The surface this nanobody covers is formed by a helix near the start of the target chain, the strand that follows it and a neighbouring loop. The target is a bacterial beta-hydroxyacyl-ACP dehydratase. None of these binders has been made or tested; all structures and outcomes are computed.

Target sequence: MKKLNTDSIEKALLESLTEYTVDRGEDVSVNGTYVFQPDFPCFQGHFPDQPILPGIIQMAAVRSLATKALNQQLVPTTTGRIKFRGFIQPKEQISITVNLKKHQTTWRAVFSISRGNETVATGRIDFCEKILDLCD

Starting nanobody: QVQLQESGGGLVQAGGSLRLSCAGSGRTDDIIFMAWFRQAPGKEREFVSSIGTYMGTTVYRDSVKGRFTIARDNAANAVYLQMNSLKPEDTAVYYCAAGEFRDDYDYWGQGTQVTVSS

The two are predicted to dock like this:
Amino acid sequence: MKKLNTDSIEKALLESLTEYTVDRGEDVSVNGTYVFQPDFPCFQGHFPDQPILPGIIQMAAVRSLATKALNQQLVPTTTGRIKFRGFIQPKEQISITVNLKKHQTTWRAVFSISRGNETVATGRIDFCEKILDLCD
Amino acid sequence: QVQLQESGGGLVQAGGSLRLSCAGSGRTDDIIFMAWFRQAPGKEREFVSSIGTYMGTTVYRDSVKGRFTIARDNAANAVYLQMNSLKPEDTAVYYCAAGEFRDDYDYWGQGTQVTVSS
Repeated sequence: MKKLNTDSIEKALLESLTEYTVDRGEDVSVNGTYVFQPDFPCFQGHFPDQPILPGIIQMAAVRSLATKALNQQLVPTTTGRIKFRGFIQPKEQISITVNLKKHQTTWRAVFSISRGNETVATGRIDFCEKILDLCD
Repeated sequence: QVQLQESGGGLVQAGGSLRLSCAGSGRTDDIIFMAWFRQAPGKEREFVSSIGTYMGTTVYRDSVKGRFTIARDNAANAVYLQMNSLKPEDTAVYYCAAGEFRDDYDYWGQGTQVTVSS
């Protein structure tokens, strides 16, 4: 079993990211396309043949995209309106869109996760920039 | 930074085999993908194969599928390209590349010549 820590999950997420685009206008908009292979860490489920990607890993993917788009380390502070409407299984092509708006030293990320035309998850995560450990 | 050094190139008859090696050194912790590219004289550099450094996910150019195999040795911080059933059109300089994101390679080796005679 491979070691599972923050760096290992981030590497697995980046390896699973197949397409990446970013638009840096007044706000930052980023889209990432993912395919999670069966050996991706942290799949879970009640039945052996129905693994699902945990919601916490989906949130980690949102943070991963935001971090890459902003080229800054980000610490999550609050979440809101998170809704999971479907499950993600191995080998499915998933699109994650994150719209980032800065307010002083924080970033508000409004995200959508979809499989084709089907919305799988939506919500908001607020981040602060990790500079000299000033996040609290 | 990351330094990449290819080896294993040479002259081989059509139908033969070669194994290329790429040794990575330096600050490799941020490398997510390692890849092989090739460039024949008068042509643009083209993708050959890639491998992910954590899960080992592989991608191959269609024209080499079934003939070439990419493999990683994490302990040696190295990647290999086993090339079987070689054809004259495989003649090129082969480059090792490494990067943090798929298809976005920041580090390149100097290349190794592969020549396949008919």

Numbering runs sequentially along each chain rather than following an antibody scheme. Each step modifies the best design so far, called the parent. Substituted residues always belong to the binder, and the residues they touch belong to the target.

What happens when the starting design takes Ile32Tyr/Phe33Arg/Phe101Leu? In CDR1, Ile32 rests against Lys11, Leu14 and Glu15, and Phe33 against Glu15. Phe101, in CDR3, touches Leu17, Tyr20 and Lys68. The step is predicted to destabilize the complex severely, leaving no reliable pose. Three packing residues change together, so none can be singled out.

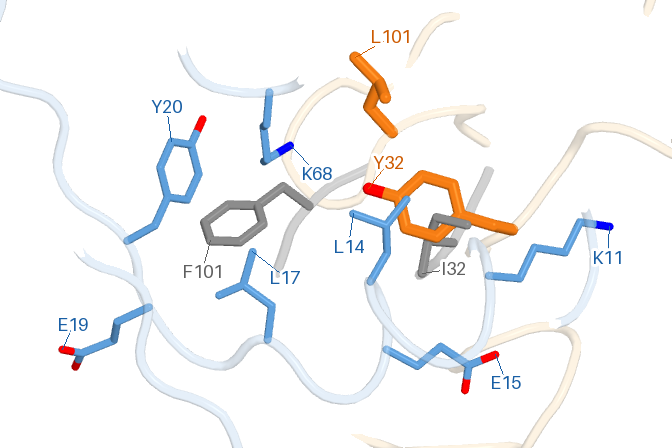
Ile32Tyr and Phe101Leu near the target's Lys11, Glu15 and Leu17, with old side chains gray, new ones orange and target residues blue. Throughout, dashed lines are the polar contacts of just the one model drawn; some don't hold up in repeat predictions, and the text doesn't count them.

How does Ile32Val/Met55Asp/Arg102Lys fare? Ile32 lies on the helix, Met55 in CDR2 packs against Ala12, Glu15 and Phe40, and Arg102 in CDR3 hydrogen-bonds to the backbone of Glu15. The modelled interaction gets much weaker, with no dependable placement. Aspartate may be repelled by Glu15, though the other substitutions could also matter.

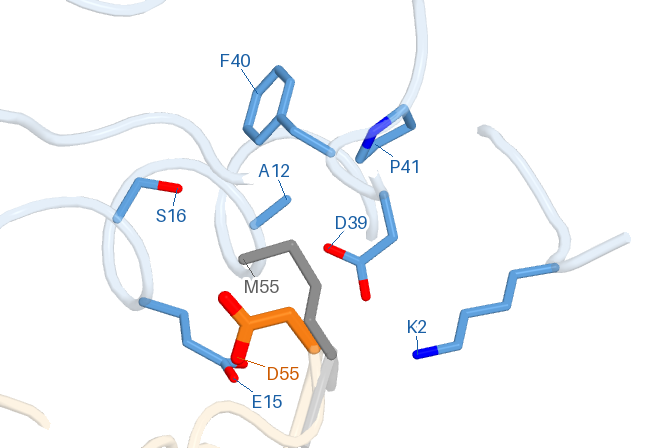
Met55Asp, overlaid on the parent's pose, near the target's Ala12, Glu15 and Phe40.

What about Phe33Trp/Tyr54Met? Phe33 leans on Glu15. Tyr54, in CDR2, touches Lys2, Ser8, Lys11, Ala12 and Pro41, and its backbone bonds to Lys2 and Glu15. The pair is predicted to stabilize the complex and becomes the parent. Trp33 still covers Glu15, while Met54 keeps Ser8, Lys11, Ala12 and the Glu15 bond. The binder's Arg102 loses its hydrogen bond, but its framework Arg72 no longer sits near the like-charged Lys2. That relief or the broader ring may explain the gain.

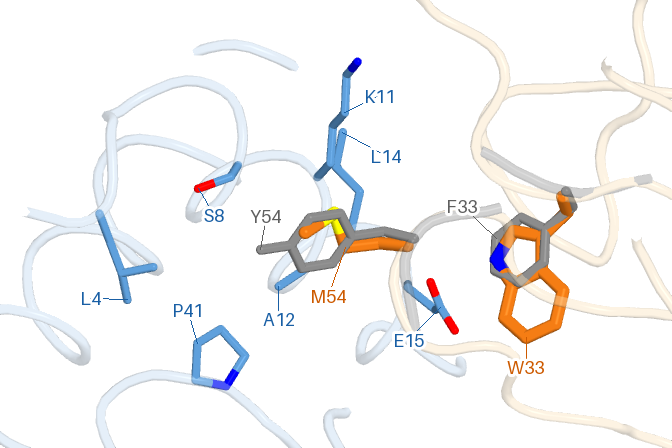
Tyr54Met and Phe33Trp beside the target's Ser8, Lys11, Ala12 and Glu15.

What does Gly52Arg/Phe101Arg do? Gly52, in CDR2, only grazes Glu15, and Phe101 now rests on Leu17. This is predicted to be very harmful, and no convincing pose emerges. Arginine might crowd the first site or suit the nonpolar leucine poorly at the second.

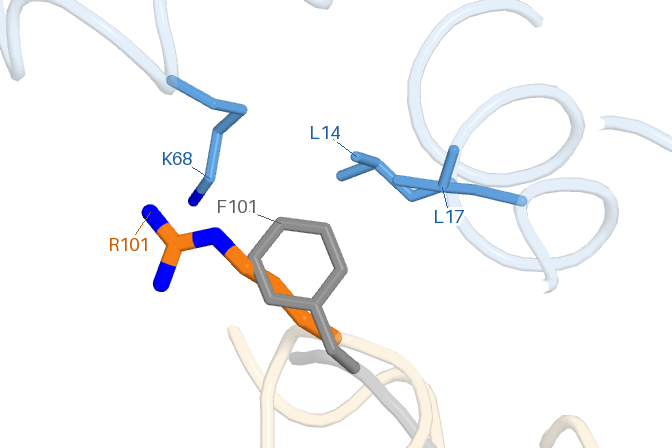
Phe101Arg, overlaid on the parent's pose, near the target's Leu14, Leu17 and Lys68.

How does the complex respond to Asp29Met/Trp33Ser? Asp29, in CDR1, bonds to Lys11 through its backbone, and Trp33 covers Glu15. The modelled interaction weakens sharply, and the binder has no trustworthy position. Methionine could in principle keep a backbone bond, so losing the ring is the likelier cause.

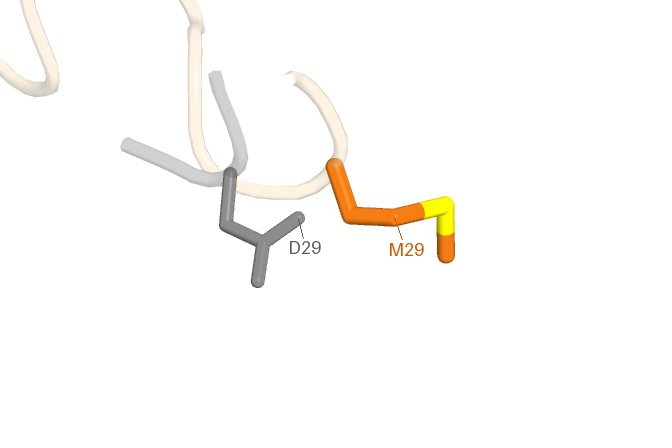
Asp29Met, with no target residue close enough to be drawn.

And Gly52Arg alone? The glycine has only its glancing contact with Glu15. The substitution is predicted to destabilize the complex greatly, again without a credible pose. It is therefore damaging by itself, despite the acid nearby, probably because this arrangement leaves little room for a long side chain.

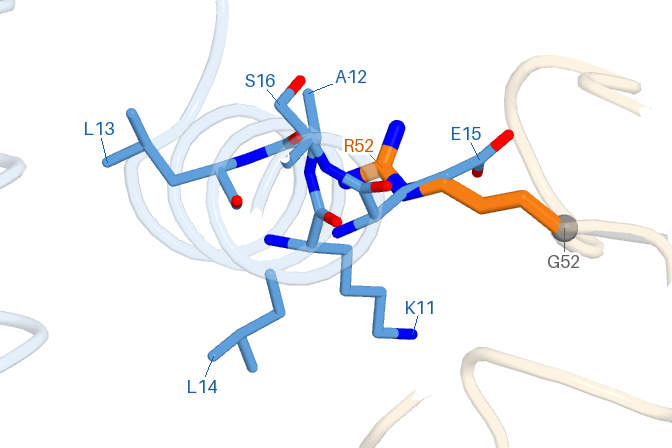
Gly52Arg, overlaid on the parent's pose, near the target's Leu14, Glu15 and Ser16.

Where does Trp33Gln/Gly52Lys/Thr57Asn lead? All three original residues meet Glu15, with Thr57 in CDR2 hydrogen-bonding through both backbone and side chain. The combination is predicted to be highly harmful and yields no firm pose. Any of the three could disturb the fit around the glutamate.

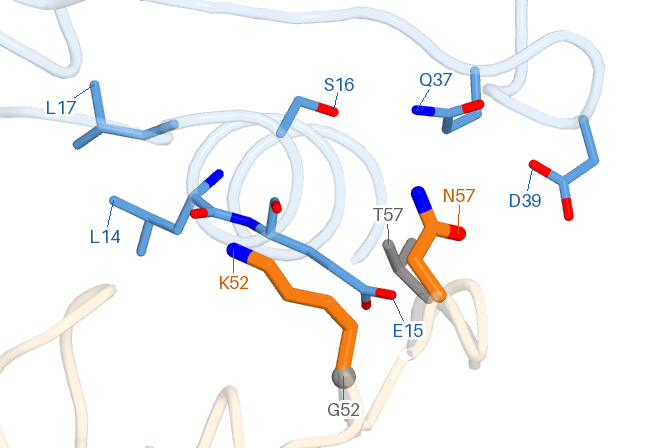
Thr57Asn and Gly52Lys, overlaid on the parent's pose, near the target's Glu15, Ser16 and Gln37.

What comes of Gly52Ala/Phe101Met? Gly52 brushes Glu15, and Phe101 lies against Leu17. The modelled interaction becomes far weaker, and its geometry is uncertain. Even a methyl group may be awkward at 52, but the lost ring at 101 could equally be responsible.

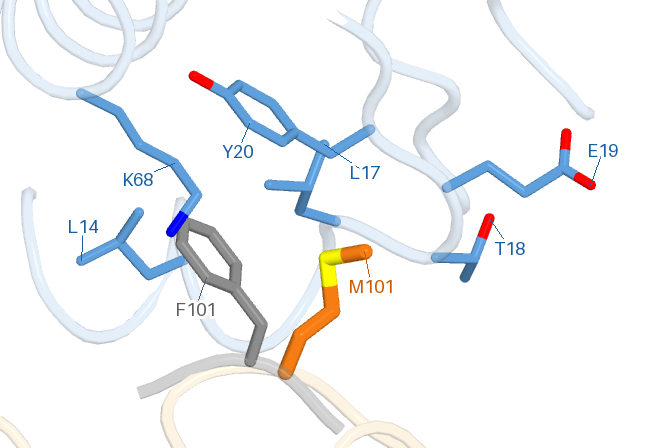
Phe101Met near the target's Leu17, Tyr20 and Lys68.

What is the effect of Trp33Tyr? The tryptophan's double ring lies against Glu15. The exchange is predicted to be harmful, so the parent stays. Tyr33 keeps that packing and adds a hydrogen bond to the backbone of Glu15, which suggests that ring area is worth more here than an extra polar contact.

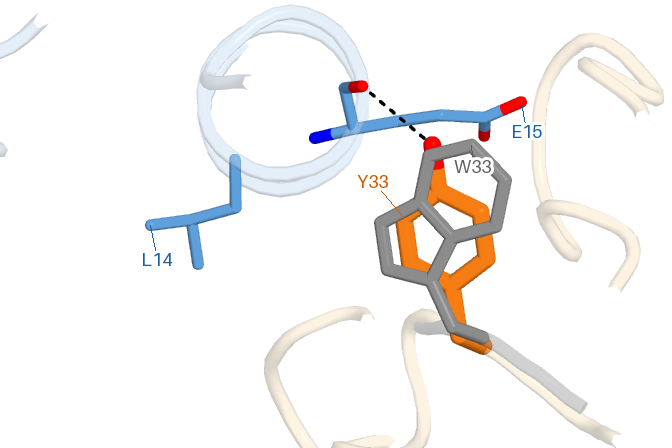
Trp33Tyr beside the target's Leu14 and Glu15.

And Trp33Gln? The same contact with Glu15 is at stake. This is predicted to destabilize the complex heavily, with no reliable pose. Tryptophan ahead of tyrosine, and glutamine far behind, fits a need for a broad aromatic surface.

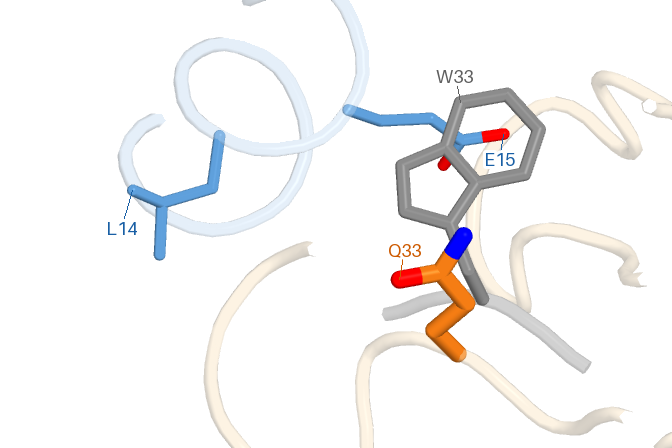
Trp33Gln beside the target's Leu14 and Glu15.

How does Asp29Gln/Met55Gln/Arg102Asn compare with the parent? Asp29 bonds to Lys11, Met55 packs against Ala12, Glu15, Asp39 and Phe40, and Arg102 touches Thr18. The modelled interaction gets weaker. Gln29 keeps the backbone bond, Gln55 adds hydrogen bonds to Ser16 and the backbones of Ala12 and Gln37, and Asn102 bonds to the backbone of Thr18. The binder's Asp30 also gains a salt bridge with Lys11, but its Met54 slips off Ser8 and Ala12. The new polar contacts may not repay the lost packing and the cost of shedding water.

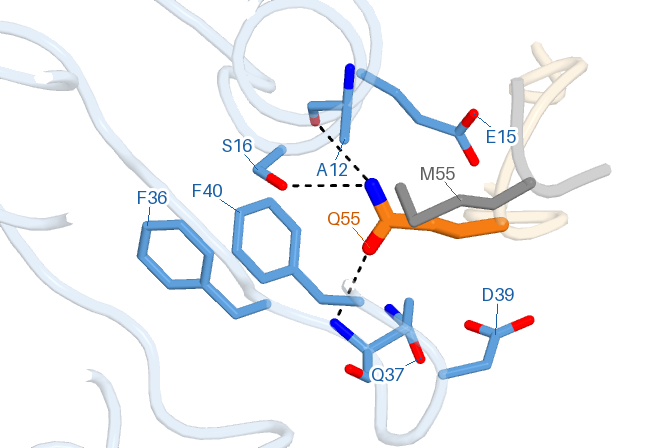
Met55Gln among the target's Ala12, Glu15, Ser16, Gln37 and Phe40.

What follows from Gly52Tyr/Met54Tyr? Gly52 skims Glu15, while Met54 sits on Ser8, Lys11 and Ala12. The pair is predicted to be harmful, and the binder adopts a different pose. Tyr52 hydrogen-bonds to Ser29 and touches Thr97, while Tyr54 bonds to Asp27 and touches Ser29 and Asn99. Bulk at 52 plausibly displaces CDR2 from the helix.

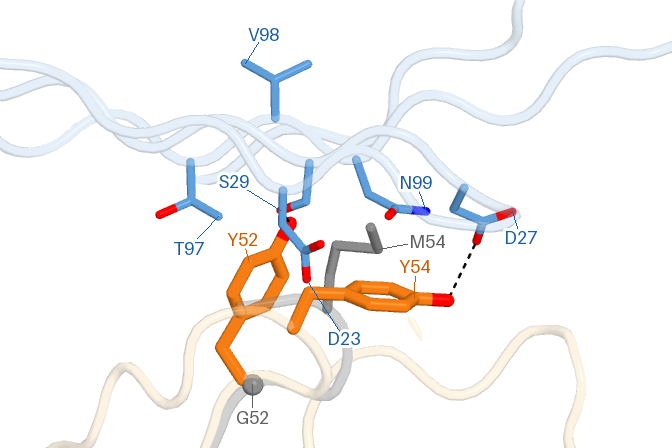
Met54Tyr and Gly52Tyr near the target's Asp27, Ser29 and Asn99, with the parent overlaid on the variant's pose.

How about Thr53Leu/Met55Val/Phe101Trp? Thr53, in CDR2, hardly reaches Glu15, Met55 lies between the helix and Phe40, and Phe101 touches Leu17. The step is predicted to be helpful, and all three substitutions are carried forward. Leu53 remains marginal and Val55 keeps methionine's partners, while Trp101 spreads over Leu17, Thr18, Glu19, Tyr20 and Lys68. The binder's Arg102 regains its bond to the backbone of Glu15. The wider ring is an appealing explanation, although its effect is not isolated.

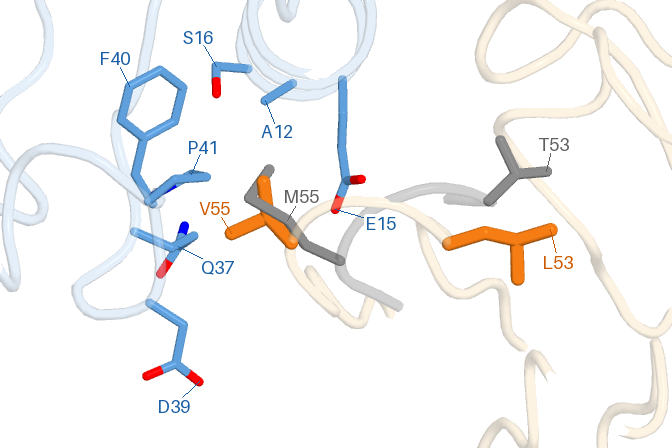
Met55Val and Thr53Leu near the target's Ala12, Glu15, Asp39 and Phe40.

What does Leu53Tyr do to this parent? Leu53 makes only faint contact with Glu15. The modelled interaction gets much weaker. Tyr53 bonds to Glu15 through its backbone, and the binder's Trp101 loses touch with Lys68. These small shifts do not explain so large a drop.

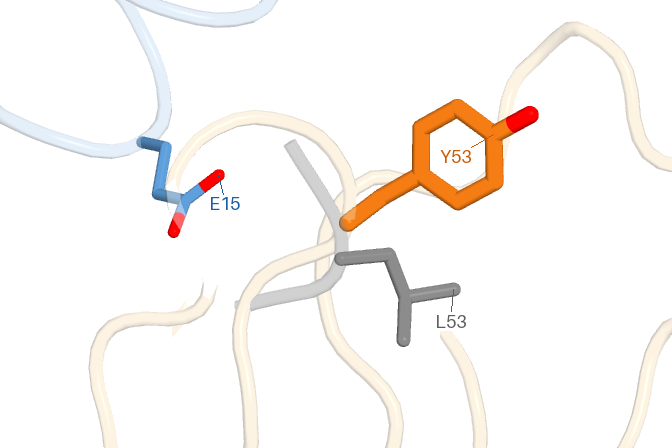
Leu53Tyr beside the target's Glu15.

What happens with Ile32Met/Val55Thr/Thr57Pro? Ile32 lies on the helix, Val55 touches Ala12, Glu15, Asp39 and Phe40, and Thr57 bonds to Glu15 and touches Gln37. The set is predicted to destabilize the complex badly, leaving the pose unresolved. Proline has neither a backbone NH nor a hydroxyl to offer Glu15, making it a natural suspect among the three.

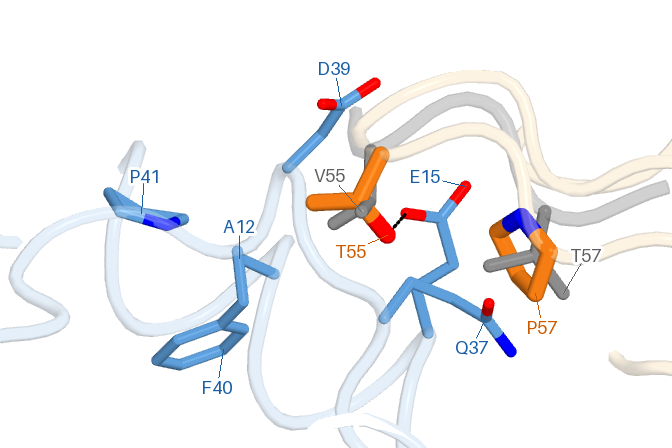
Val55Thr and Thr57Pro near the target's Glu15, Gln37 and Phe40.

How does Met54Asn/Gly56His turn out? Met54 packs against Lys11 and Ala12, and both CDR2 residues bond to Glu15 through their backbones. The result is predicted to be very harmful, with no dependable pose. Asparagine offers less nonpolar surface, and histidine may distort a turn that suits glycine.

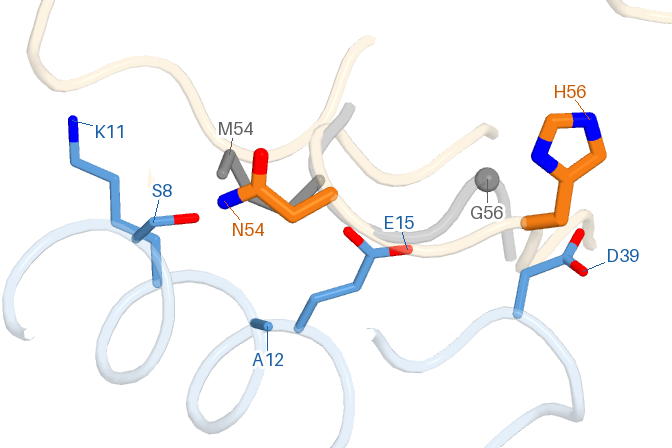
Met54Asn and Gly56His, overlaid on the parent's pose, near the target's Lys11, Ala12 and Glu15.

What about Met54Tyr by itself? Met54 rests on Lys11 and Ala12, with its backbone bonded to Glu15. The modelled interaction gets stronger, and this becomes the parent. Tyr54 keeps those contacts and adds Ser8, probably because its ring covers more of the helix. This hints that Trp33 drove the gain from Phe33Trp/Tyr54Met, although the surrounding residues have since changed.

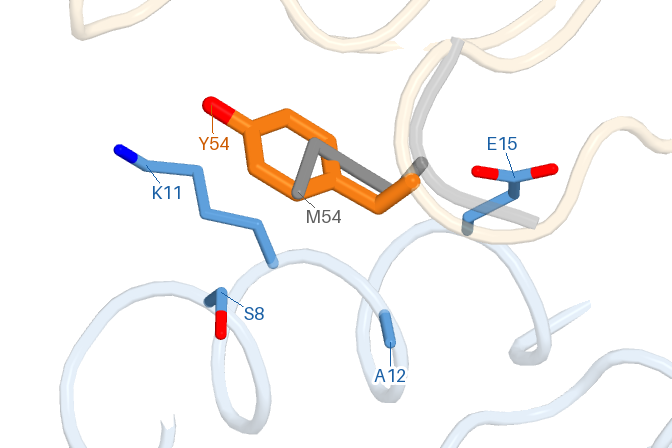
Met54Tyr against the target's Ser8, Lys11, Ala12 and Glu15.

What results from Asp30Glu/Tyr54Lys/Arg102Tyr? Asp30, in CDR1, just reaches Lys11, Tyr54 covers the helix, and Arg102 touches Thr18 and bonds to the backbone of Glu15. The step is predicted to destabilize the complex greatly, and no credible pose remains. Lysine at 54 removes a ring and brings positive charge near Lys11, though the other substitutions may contribute.

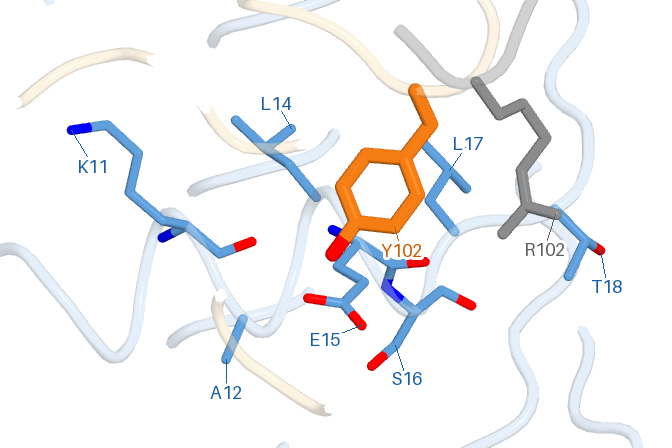
Arg102Tyr, overlaid on the parent's pose, near the target's Glu15, Leu17 and Thr18.

The best design overall differs from the start by Phe33Trp/Thr53Leu/Met55Val/Phe101Trp, with Tyr54 restored. Its interface is modelled with confidence, and it is predicted to form a much more stable complex.

Final nanobody: QVQLQESGGGLVQAGGSLRLSCAGSGRTDDIIWMAWFRQAPGKEREFVSSIGLYVGTTVYRDSVKGRFTIARDNAANAVYLQMNSLKPEDTAVYYCAAGEWRDDYDYWGQGTQVTVSS

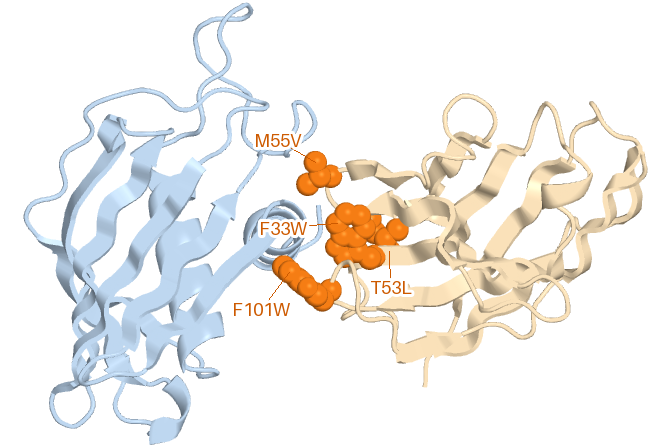
The whole final complex, with the target pale blue, the binder pale orange and side chains that differ from the start as orange spheres.

The predictions favor a binder built around the target's Glu15, which is held by the backbone of binder residues 53 to 57 and the side chains of Thr57 and Arg102. Around it they favor packing: tryptophan at binder position 33 over Glu15, and tyrosine at 54 over Ser8, Lys11 and Ala12. The best design also keeps Ile32 on the helix, with nonpolar Val55 toward the target's Phe40 and Trp101 on its Leu17, Thr18 and Tyr20, though none of these three is varied alone.

The predictions argue for keeping glycine at binder position 52 and, less directly, at 56. They argue against tyrosine at 53, a smaller or polar residue at 33, and trading nonpolar packing for extra hydrogen bonds.